# Nanobody substitutions against a Paenibacillaceae GNAT family protein

The target is a GNAT family protein from Paenibacillaceae.

Target sequence: MLGQGYGREALSLLQKFAFETLNLNRLELEVYDFNERGRRCYASCGFKEEGRLRQKMFKNGKYCDVIVMSVLAEEYRANQK

Starting nanobody, numbered sequentially along the chain: EVQLVESGGGLVQAGGSLRLSCVASGIISIDALMAWYRQPPGNERDWVATIVDTLTFAADSVKGRFTVSRDNAKNTLYLQMNSLEPEDTATYYCWDYLSNIWGQGTLVTVSS

Backbone model:
């Protein structure tokens, strides 16, 4: 179900759950700076980049940054129209 | 028919760790959305953590201490609980979004 979308359908379900079932105000995700496919996927689902955590993670023999992305409940609801 | 069976609960000292398991049986989409909830004594059931595909997120009260994961080959959902506090004392439930089925729960007691 989700392998080809790389989480687009999963991310849609997650947003629906977070905002409609849990009534959270915001949903926040972290993504490695080199994961360009993931960053584009989150952006296409309404997440916005909020910051960059410099050299937070050590992966594959080097440090990489972590990108923080989020979406607000009001933004989710505006997109449900 | 779908069934969820939680296990791994018990008595643990504050600061300790436990790993809970939730074995799913029947026709269930384990790679869809599943969650852990908990019900502290005398309180309402609270959301703890959710996994969908490879994406996870957790309630602020447990972020950094609890990690949800799953093993699709075993149809098993896990909750790794570290740095446990007395406030984490509760019955922990596994839940499947698609089927809206709950497990029967596993009791975790954290003593000071």
């Amino acid at each position: 179900m989700l392998g080809q979308g790389y989480g687009r359908e999963a991310l849609s379900l997650l947003q629906k759950f977070a905002f409609e079932t849990l009534n959270l105000n915001r949903l926040e995700l972290e993504v490695y700076d080199f994961n360009e496919r993931g960053r584009r996927c989150y952006a296409s689902c309404g997440f916005k980049e909020e910051g960059r955590l410099r050299q937070k993670m050590f992966k594959n023999g080097k440090y990489c940054d972590v990108i923080v992305m989020s979406v607000l409940a009001e933004e989710y609801r505006a997109n449900q129209k | 028919e779908v069934q969820l069976v939680e296990s791994g609960g018990g008595l643990v000292q504050a600061g300790g760790s436990l790993r809970l398991s939730c074995v799913a049986s029947g026709i269930i989409s384990i790679d869809a959305l599943m969650a852990w909830y908990r019900q502290p004594p005398g309180n309402e059931r609270d959301w703890v953590a959710t996994i969908v595909d490879t994406l996870t997120f957790a309630a602020d009260s447990v972020k950094g201490r609890f990690t949800v994961s799953r093993d699709n080959a075993k149809n098993t959902l896990y909750l790794q609980m570290n740095s446990l506090e007395p406030e984490d004392t509760a019955t922990y439930y596994c839940w499947d979004y698609l089927s809206n089925i709950w497990g029967q729960g596993t009791l975790v007691t954290v003593s000071s």

All structures and binding outcomes here are computed predictions rather than measurements.

## W95F

Against the starting design, the W95F variant loses on predicted affinity. The substitution shrinks an aromatic side chain in CDR3, but neither design has a reliable placement on the target, so contacts cannot explain the loss. The binder keeps Trp95.

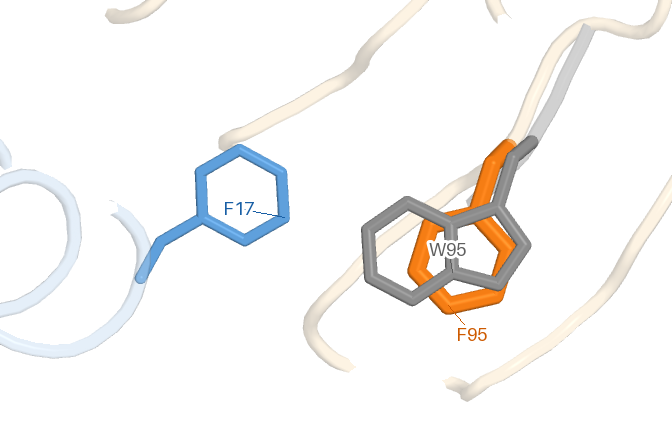
W95F near target Phe17, with the old side chain gray, the new one orange and target residues blue. The close-ups each come from a single predicted structure, whose polar contacts are dashed; the text goes by what most predictions agree on, which may be fewer bonds.

## L98Q

After L98Q, the predicted affinity for the target is higher, and this variant becomes the running best. The binder now adopts a defined pose, although Gln98 in CDR3 makes no lasting target contact. A polar amide may suit this spot better than a hydrophobic leucine.

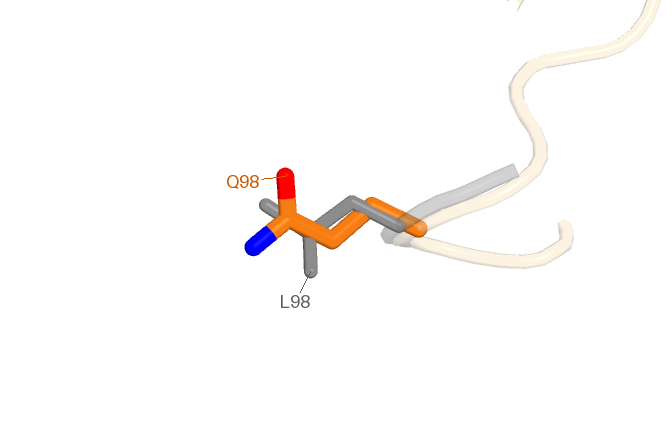
L98Q, with no target residue near enough to draw.

## D31L

The binder with D31L is predicted to underperform the running best. In CDR1, Asp31 grazes target Tyr6, whereas Leu31 rests against target Glu9. A salt bridge between binder Lys63 and target Glu28 disappears, which may outweigh the new packing. Asp31 stays.

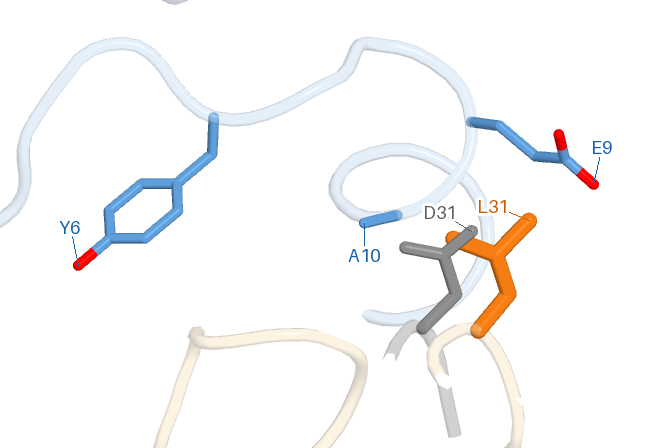
D31L with target Tyr6, Glu9 and Ala10.

## V52M, D53M, L55I and Y97F

Against the running best, this variant loses heavily on predicted affinity and is dropped. Beforehand, CDR2 residues Val52 and Leu55 together cover target Ala10, Leu11 and Leu14, Asp53 skims target Tyr6 and Ala10, and Tyr97 in CDR3 meets target Leu13 and Phe17. Afterward, no dependable pose remains. The longer methionines may crowd the helix, but no substitution is tested separately.

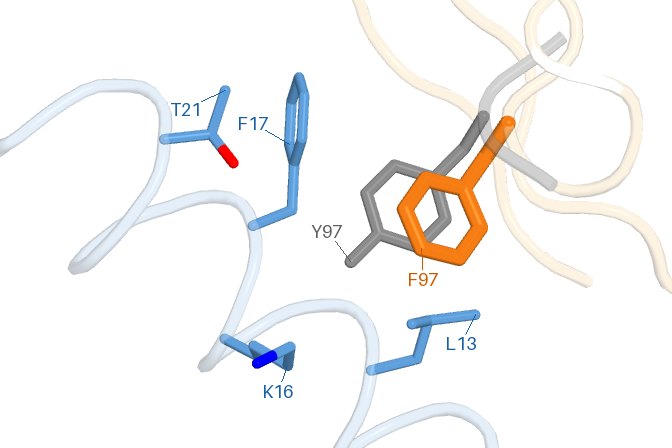
Y97F overlaid on the earlier pose, with target Leu13, Lys16, Phe17 and Thr21.

## L33Q

After L33Q, the computed affinity is far lower. Leu33 in CDR1 lies against target Leu13 and Phe17, and with glutamine there the binder cannot be placed reliably. Burying an amide against these nonpolar side chains probably costs hydrogen bonds to water without replacing them. Leu33 stays.

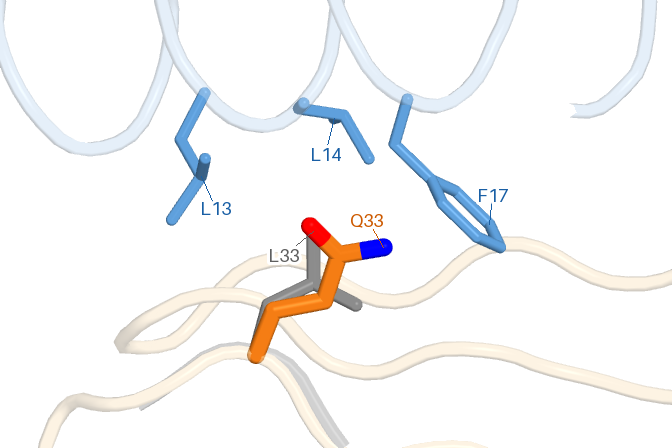
L33Q overlaid on the earlier pose, with target Leu13, Leu14 and Phe17.

## L55I, F57W and Y97W

The binder with these substitutions is predicted to fall far short of the running best, and none is kept. Phe57 in CDR2 occupies a hydrophobic patch formed by target Leu14, Phe17, Ala18, Leu22, Leu24 and Leu27, while binder Leu55 and Tyr97 lie along the helix. The variant has no clear pose, possibly because one or both tryptophans are too bulky.

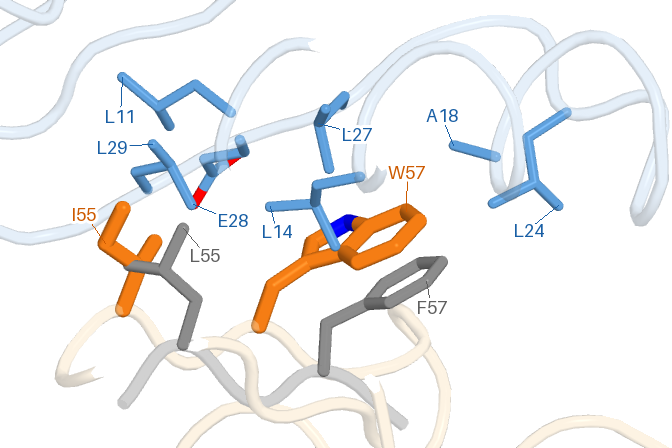
F57W and L55I with target Leu11, Leu14, Ala18, Leu24 and Leu27.

## I30E, L55I and F57L

Against the running best, this variant wins on predicted affinity, and all three substitutions carry forward. Binder Ile55 retains target Ala10, Leu11 and Leu14 and adds Met1 and Tyr6. Binder Leu57 keeps only target Leu14 and Leu27, and position 30 in CDR1 has no stable contact before or after. The smaller residue at 57 may let CDR2 settle differently, though the credit cannot be divided.

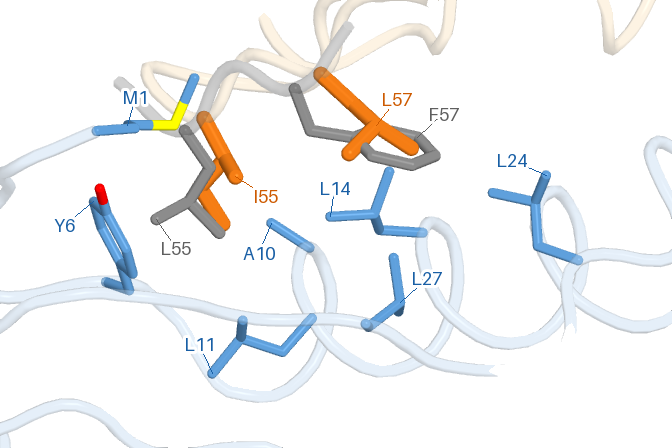
L55I and F57L with target Met1, Tyr6, Ala10, Leu11, Leu14 and Leu27.

## D53A, T54D, I55L and Y97F

After these substitutions, the modelled affinity is lower, so the running best stands. Binder Ala53 gains packing against target Tyr6, which position 54 still only brushes. However, binder Leu55 gives up target Met1 and Tyr6, and binder Phe97 holds target Leu13 but loses Phe17. Those losses plausibly outweigh the gain.

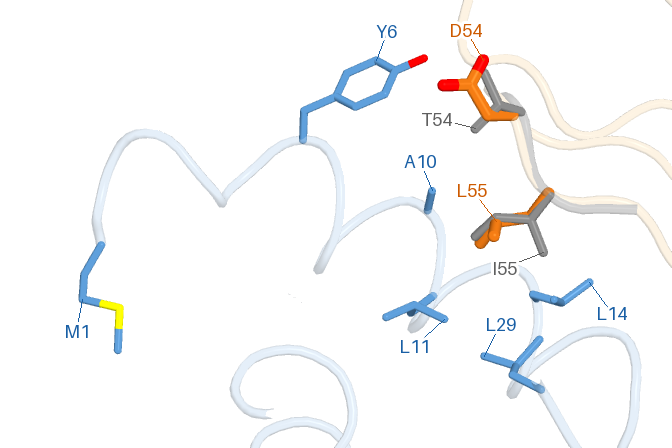
I55L and T54D with target Met1, Tyr6, Ala10, Leu11 and Leu14.

## L33V, T50L, T54S and I55W

The binder with this set underperforms the running best by a wide predicted margin and is discarded. Binder Leu33 and Thr50 (CDR2) both touch target Phe17 beforehand, and Ile55 sits against the helix. The variant has no trustworthy placement. Shortening position 33 while enlarging 50 and 55 may spoil the fit, even though those new side chains are all hydrophobic.

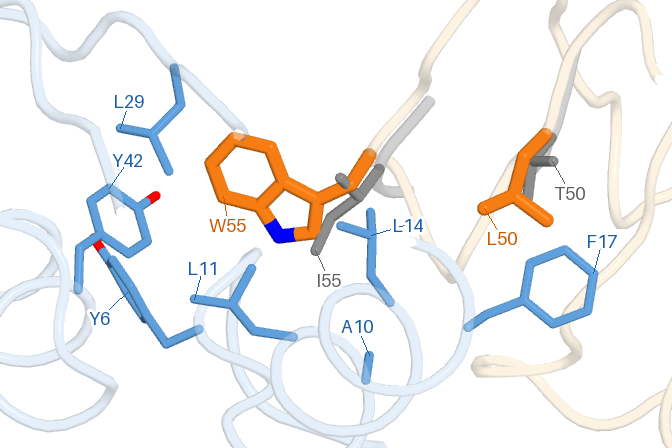
I55W and T50L with target Tyr6, Ala10, Leu11, Leu14 and Phe17.

## D31L, T54E and N100D

Against the running best, this variant loses on computed affinity and is not kept. Binder Leu31 replaces a like-charge approach to target Glu9 with packing, which looks favorable. Binder Glu54 loses a faint contact with target Tyr6, and position 100 in CDR3 has no steady partner either way. The contacts do not readily explain the loss.

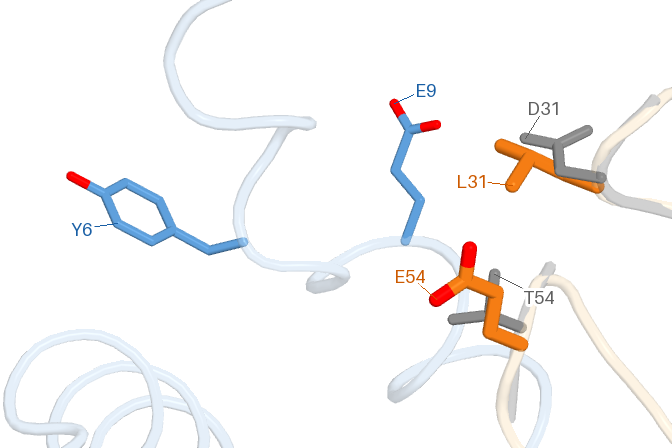
D31L and T54E with target Tyr6 and Glu9.

## L33F, T50Y, W95L and Y97M

After these substitutions, the predicted affinity is much lower, and the running best is unchanged. All four original binder residues contact target Phe17, with Leu33 and Tyr97 also reaching target Leu13. The variant's pose is uncertain. Adding rings in CDR1 and CDR2 while removing them from CDR3 probably deforms the pocket that receives Phe17.

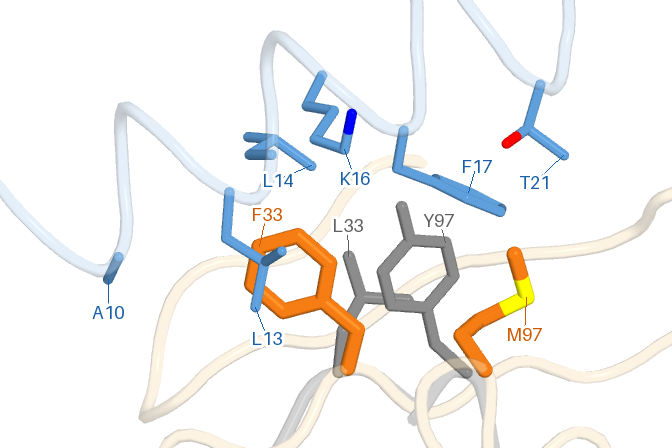
L33F and Y97M overlaid on the earlier pose, with target Leu13, Leu14, Lys16 and Phe17.

## D31L, D53A, T54E and A58Y

The binder with these substitutions is predicted to outbind the running best and replaces it. Leu31 removes the negative charge beside target Glu9 and packs against target Tyr6, Glu9 and Ala10. In CDR2, Glu54 reaches target Met1, Ala53 still grazes target Ala10, and Tyr58 makes no persistent contact. Binder Ile55 loses target Ala10, and binder Tyr97 loses target Leu13.

D31L and T54E both appear in an earlier losing variant, so their value seems to depend on the substitutions that accompany them.

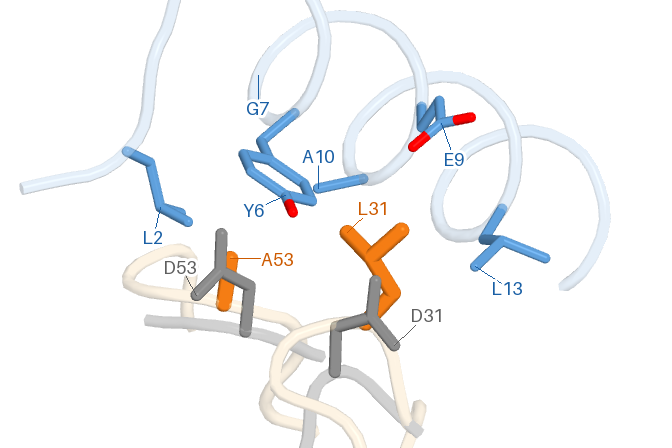
D31L and D53A with target Tyr6, Glu9, Ala10 and Leu13.

## L31A, L33T, T50S and L57Q

Against the running best, this variant loses badly on predicted affinity and is set aside. The three binder leucines cover a stretch including target Ala10, Leu13, Leu14, Phe17 and Leu27, and binder Thr50 adjoins Phe17. Smaller or more polar replacements leave no convincing pose, probably because too much hydrophobic surface is removed.

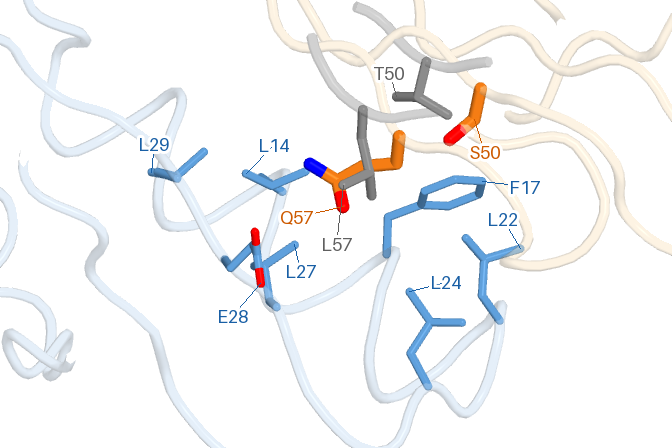
L57Q and T50S with target Leu14, Phe17, Leu22, Leu24 and Leu27.

## L33K, V52Y and Y97S

After these substitutions, the expected affinity is far lower, and none carries forward. Binder Leu33 and Tyr97 flank target Phe17 beforehand, and binder Val52 fits against target Ala10 and Leu14. The variant cannot be positioned with confidence. A buried charge at 33, crowding at 52 and a missing ring at 97 could each contribute.

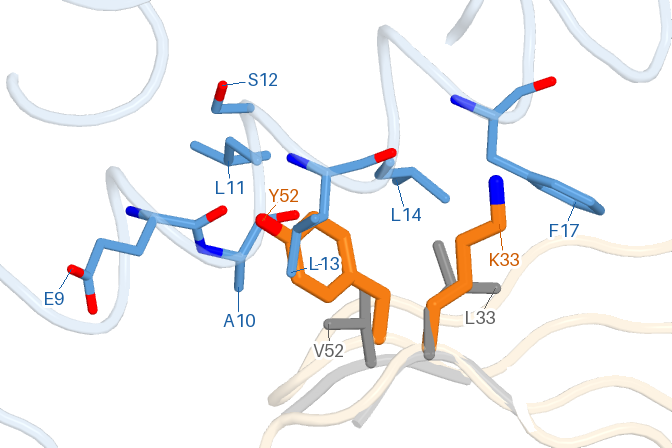
V52Y and L33K overlaid on the earlier pose, with target Ala10, Leu13, Leu14 and Phe17.

## L31K, V52P and Q98I

The binder with this set is predicted to trail the running best by a large margin and is dropped. No reliable pose remains, even though lysine at 31 could in principle pair with target Glu9. The substitutions may sacrifice the packing of binder Leu31 or distort the CDR2 backbone where Val52 meets target Ala10 and Leu14. Binder Gln98, which only skims target Leu13, also turns hydrophobic again.

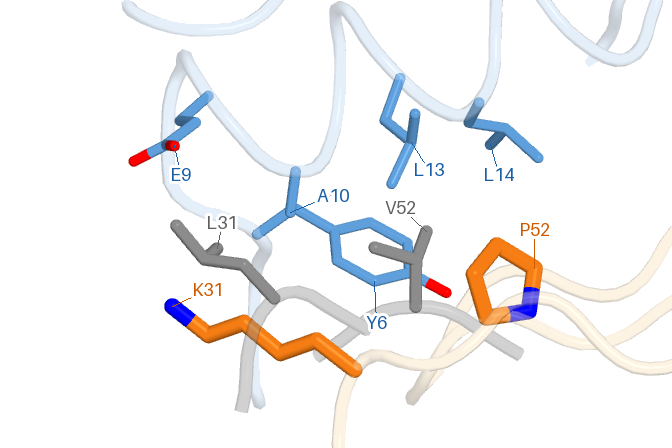
L31K and V52P with target Tyr6, Glu9, Ala10, Leu13 and Leu14.

## I28L, M34I and S99K

Against the running best, this variant wins on modelled affinity and takes its place. Positions 28 and 34 in CDR1 and 99 in CDR3 have no stable target contact before or after. New packing appears elsewhere: binder Leu31 with target Leu13, binder Ala35 with target Phe17, and binder Trp95 with target Thr21. The effect is presumably indirect, perhaps through loop shape.

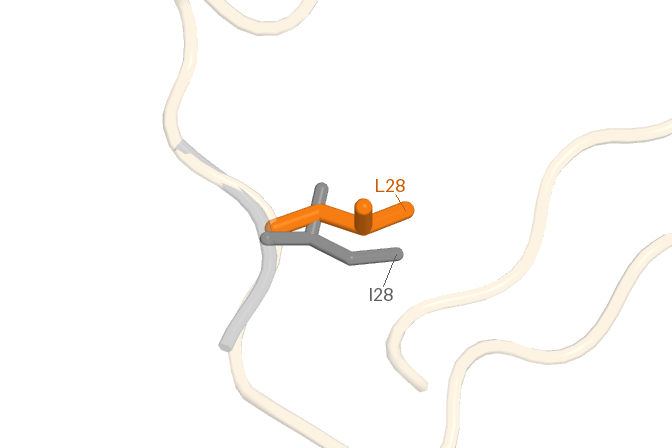
I28L, with no target residue close enough to show.

## T50I, I55L and L57M

After these CDR2 substitutions, the predicted affinity is lower, and the running best stands. Ile50 adds target Leu14, Leu55 adds target Leu2, Ala10 and Leu14, and Met57 trades target Leu27 for Ala18 and Leu24. Meanwhile, binder Ala35 and framework Trp47 lose target Phe17, and binder Val52 loses target Leu14. The local gains seem to come at the expense of central packing.

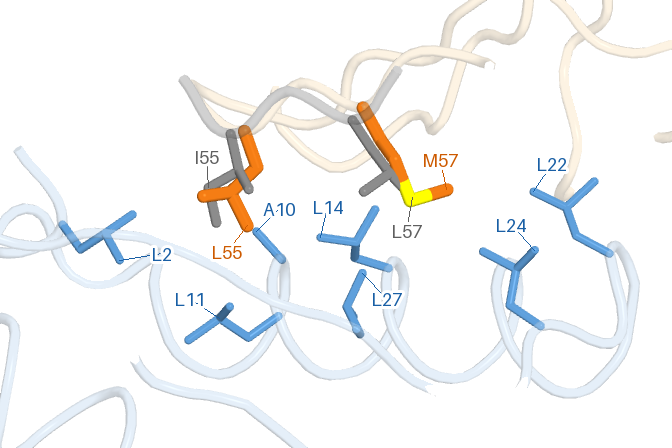
L57M and I55L with target Leu2, Ala10, Leu11, Leu14, Leu24 and Leu27.

## E30D, L31V, L33Y and L57M

The binder with these substitutions is predicted to greatly underperform the running best and is discarded. Binder Glu30 has no steady contact to lose, but Leu31, Leu33 and Leu57 all pack against the target, and the variant has no settled pose. Tyrosine at 33 may be too large beside target Leu13 and Phe17, although its effect is not isolated.

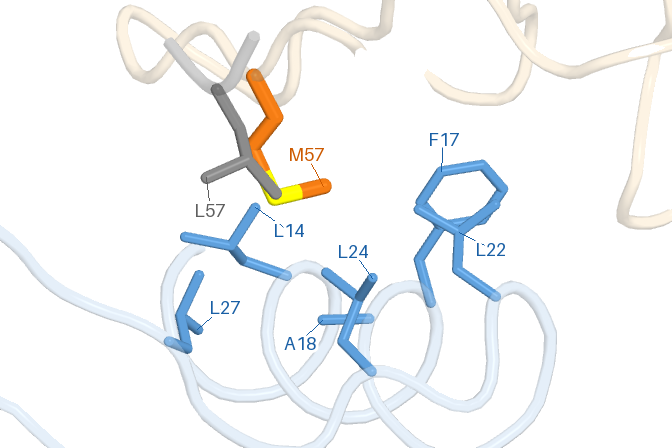
L57M with target Leu14, Phe17, Ala18, Leu22, Leu24 and Leu27.

## Final design

The overall best is the variant that adds I28L, M34I and S99K. It also carries I30E, D31L, D53A, T54E, L55I, F57L, A58Y and L98Q. It is predicted to bind far better than the starting design, with moderate confidence in the modelled interface.

Final sequence: EVQLVESGGGLVQAGGSLRLSCVASGILSELALIAWYRQPPGNERDWVATIVAEITLYADSVKGRFTVSRDNAKNTLYLQMNSLEPEDTATYYCWDYQKNIWGQGTLVTVSS

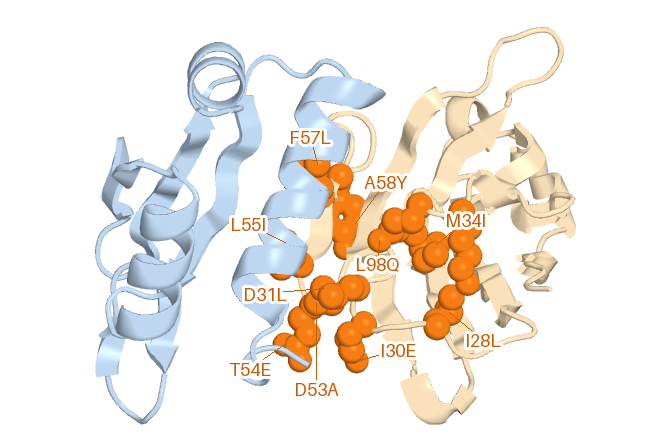
The final complex, with the target pale blue, the binder pale orange and side chains that differ from the start as orange spheres.

## What this target wants from a binder

The predictions favor a closely fitted hydrophobic surface along the target helix bearing Ala10, Leu13, Leu14 and Phe17. Binder Leu33, Ala35, Trp47, Thr50, Trp95 and Tyr97 surround target Phe17, with small side chains at 35 and 50 and aromatics at 47, 95 and 97. Leucine at 33 has the clearest support: every variant replacing it fares far worse, including L33Q alone.

Modest aliphatic side chains are favored in CDR2, with Val52 against target Ala10 and Leu14, Ile55 against target Leu11, and Leu57 against target Leu14 and Leu27. At the edge, polar Gln98 is preferred over leucine, while binder Leu31 and Glu54 are favored only in combination with other substitutions.

The predictions argue against polar or charged residues at 33 and 57, bulky ones at 50, 52 and 55, tryptophan at 57, and new contacts that loosen the packing around target Phe17. Most of these preferences are inferred from grouped substitutions, so they are less certain position by position.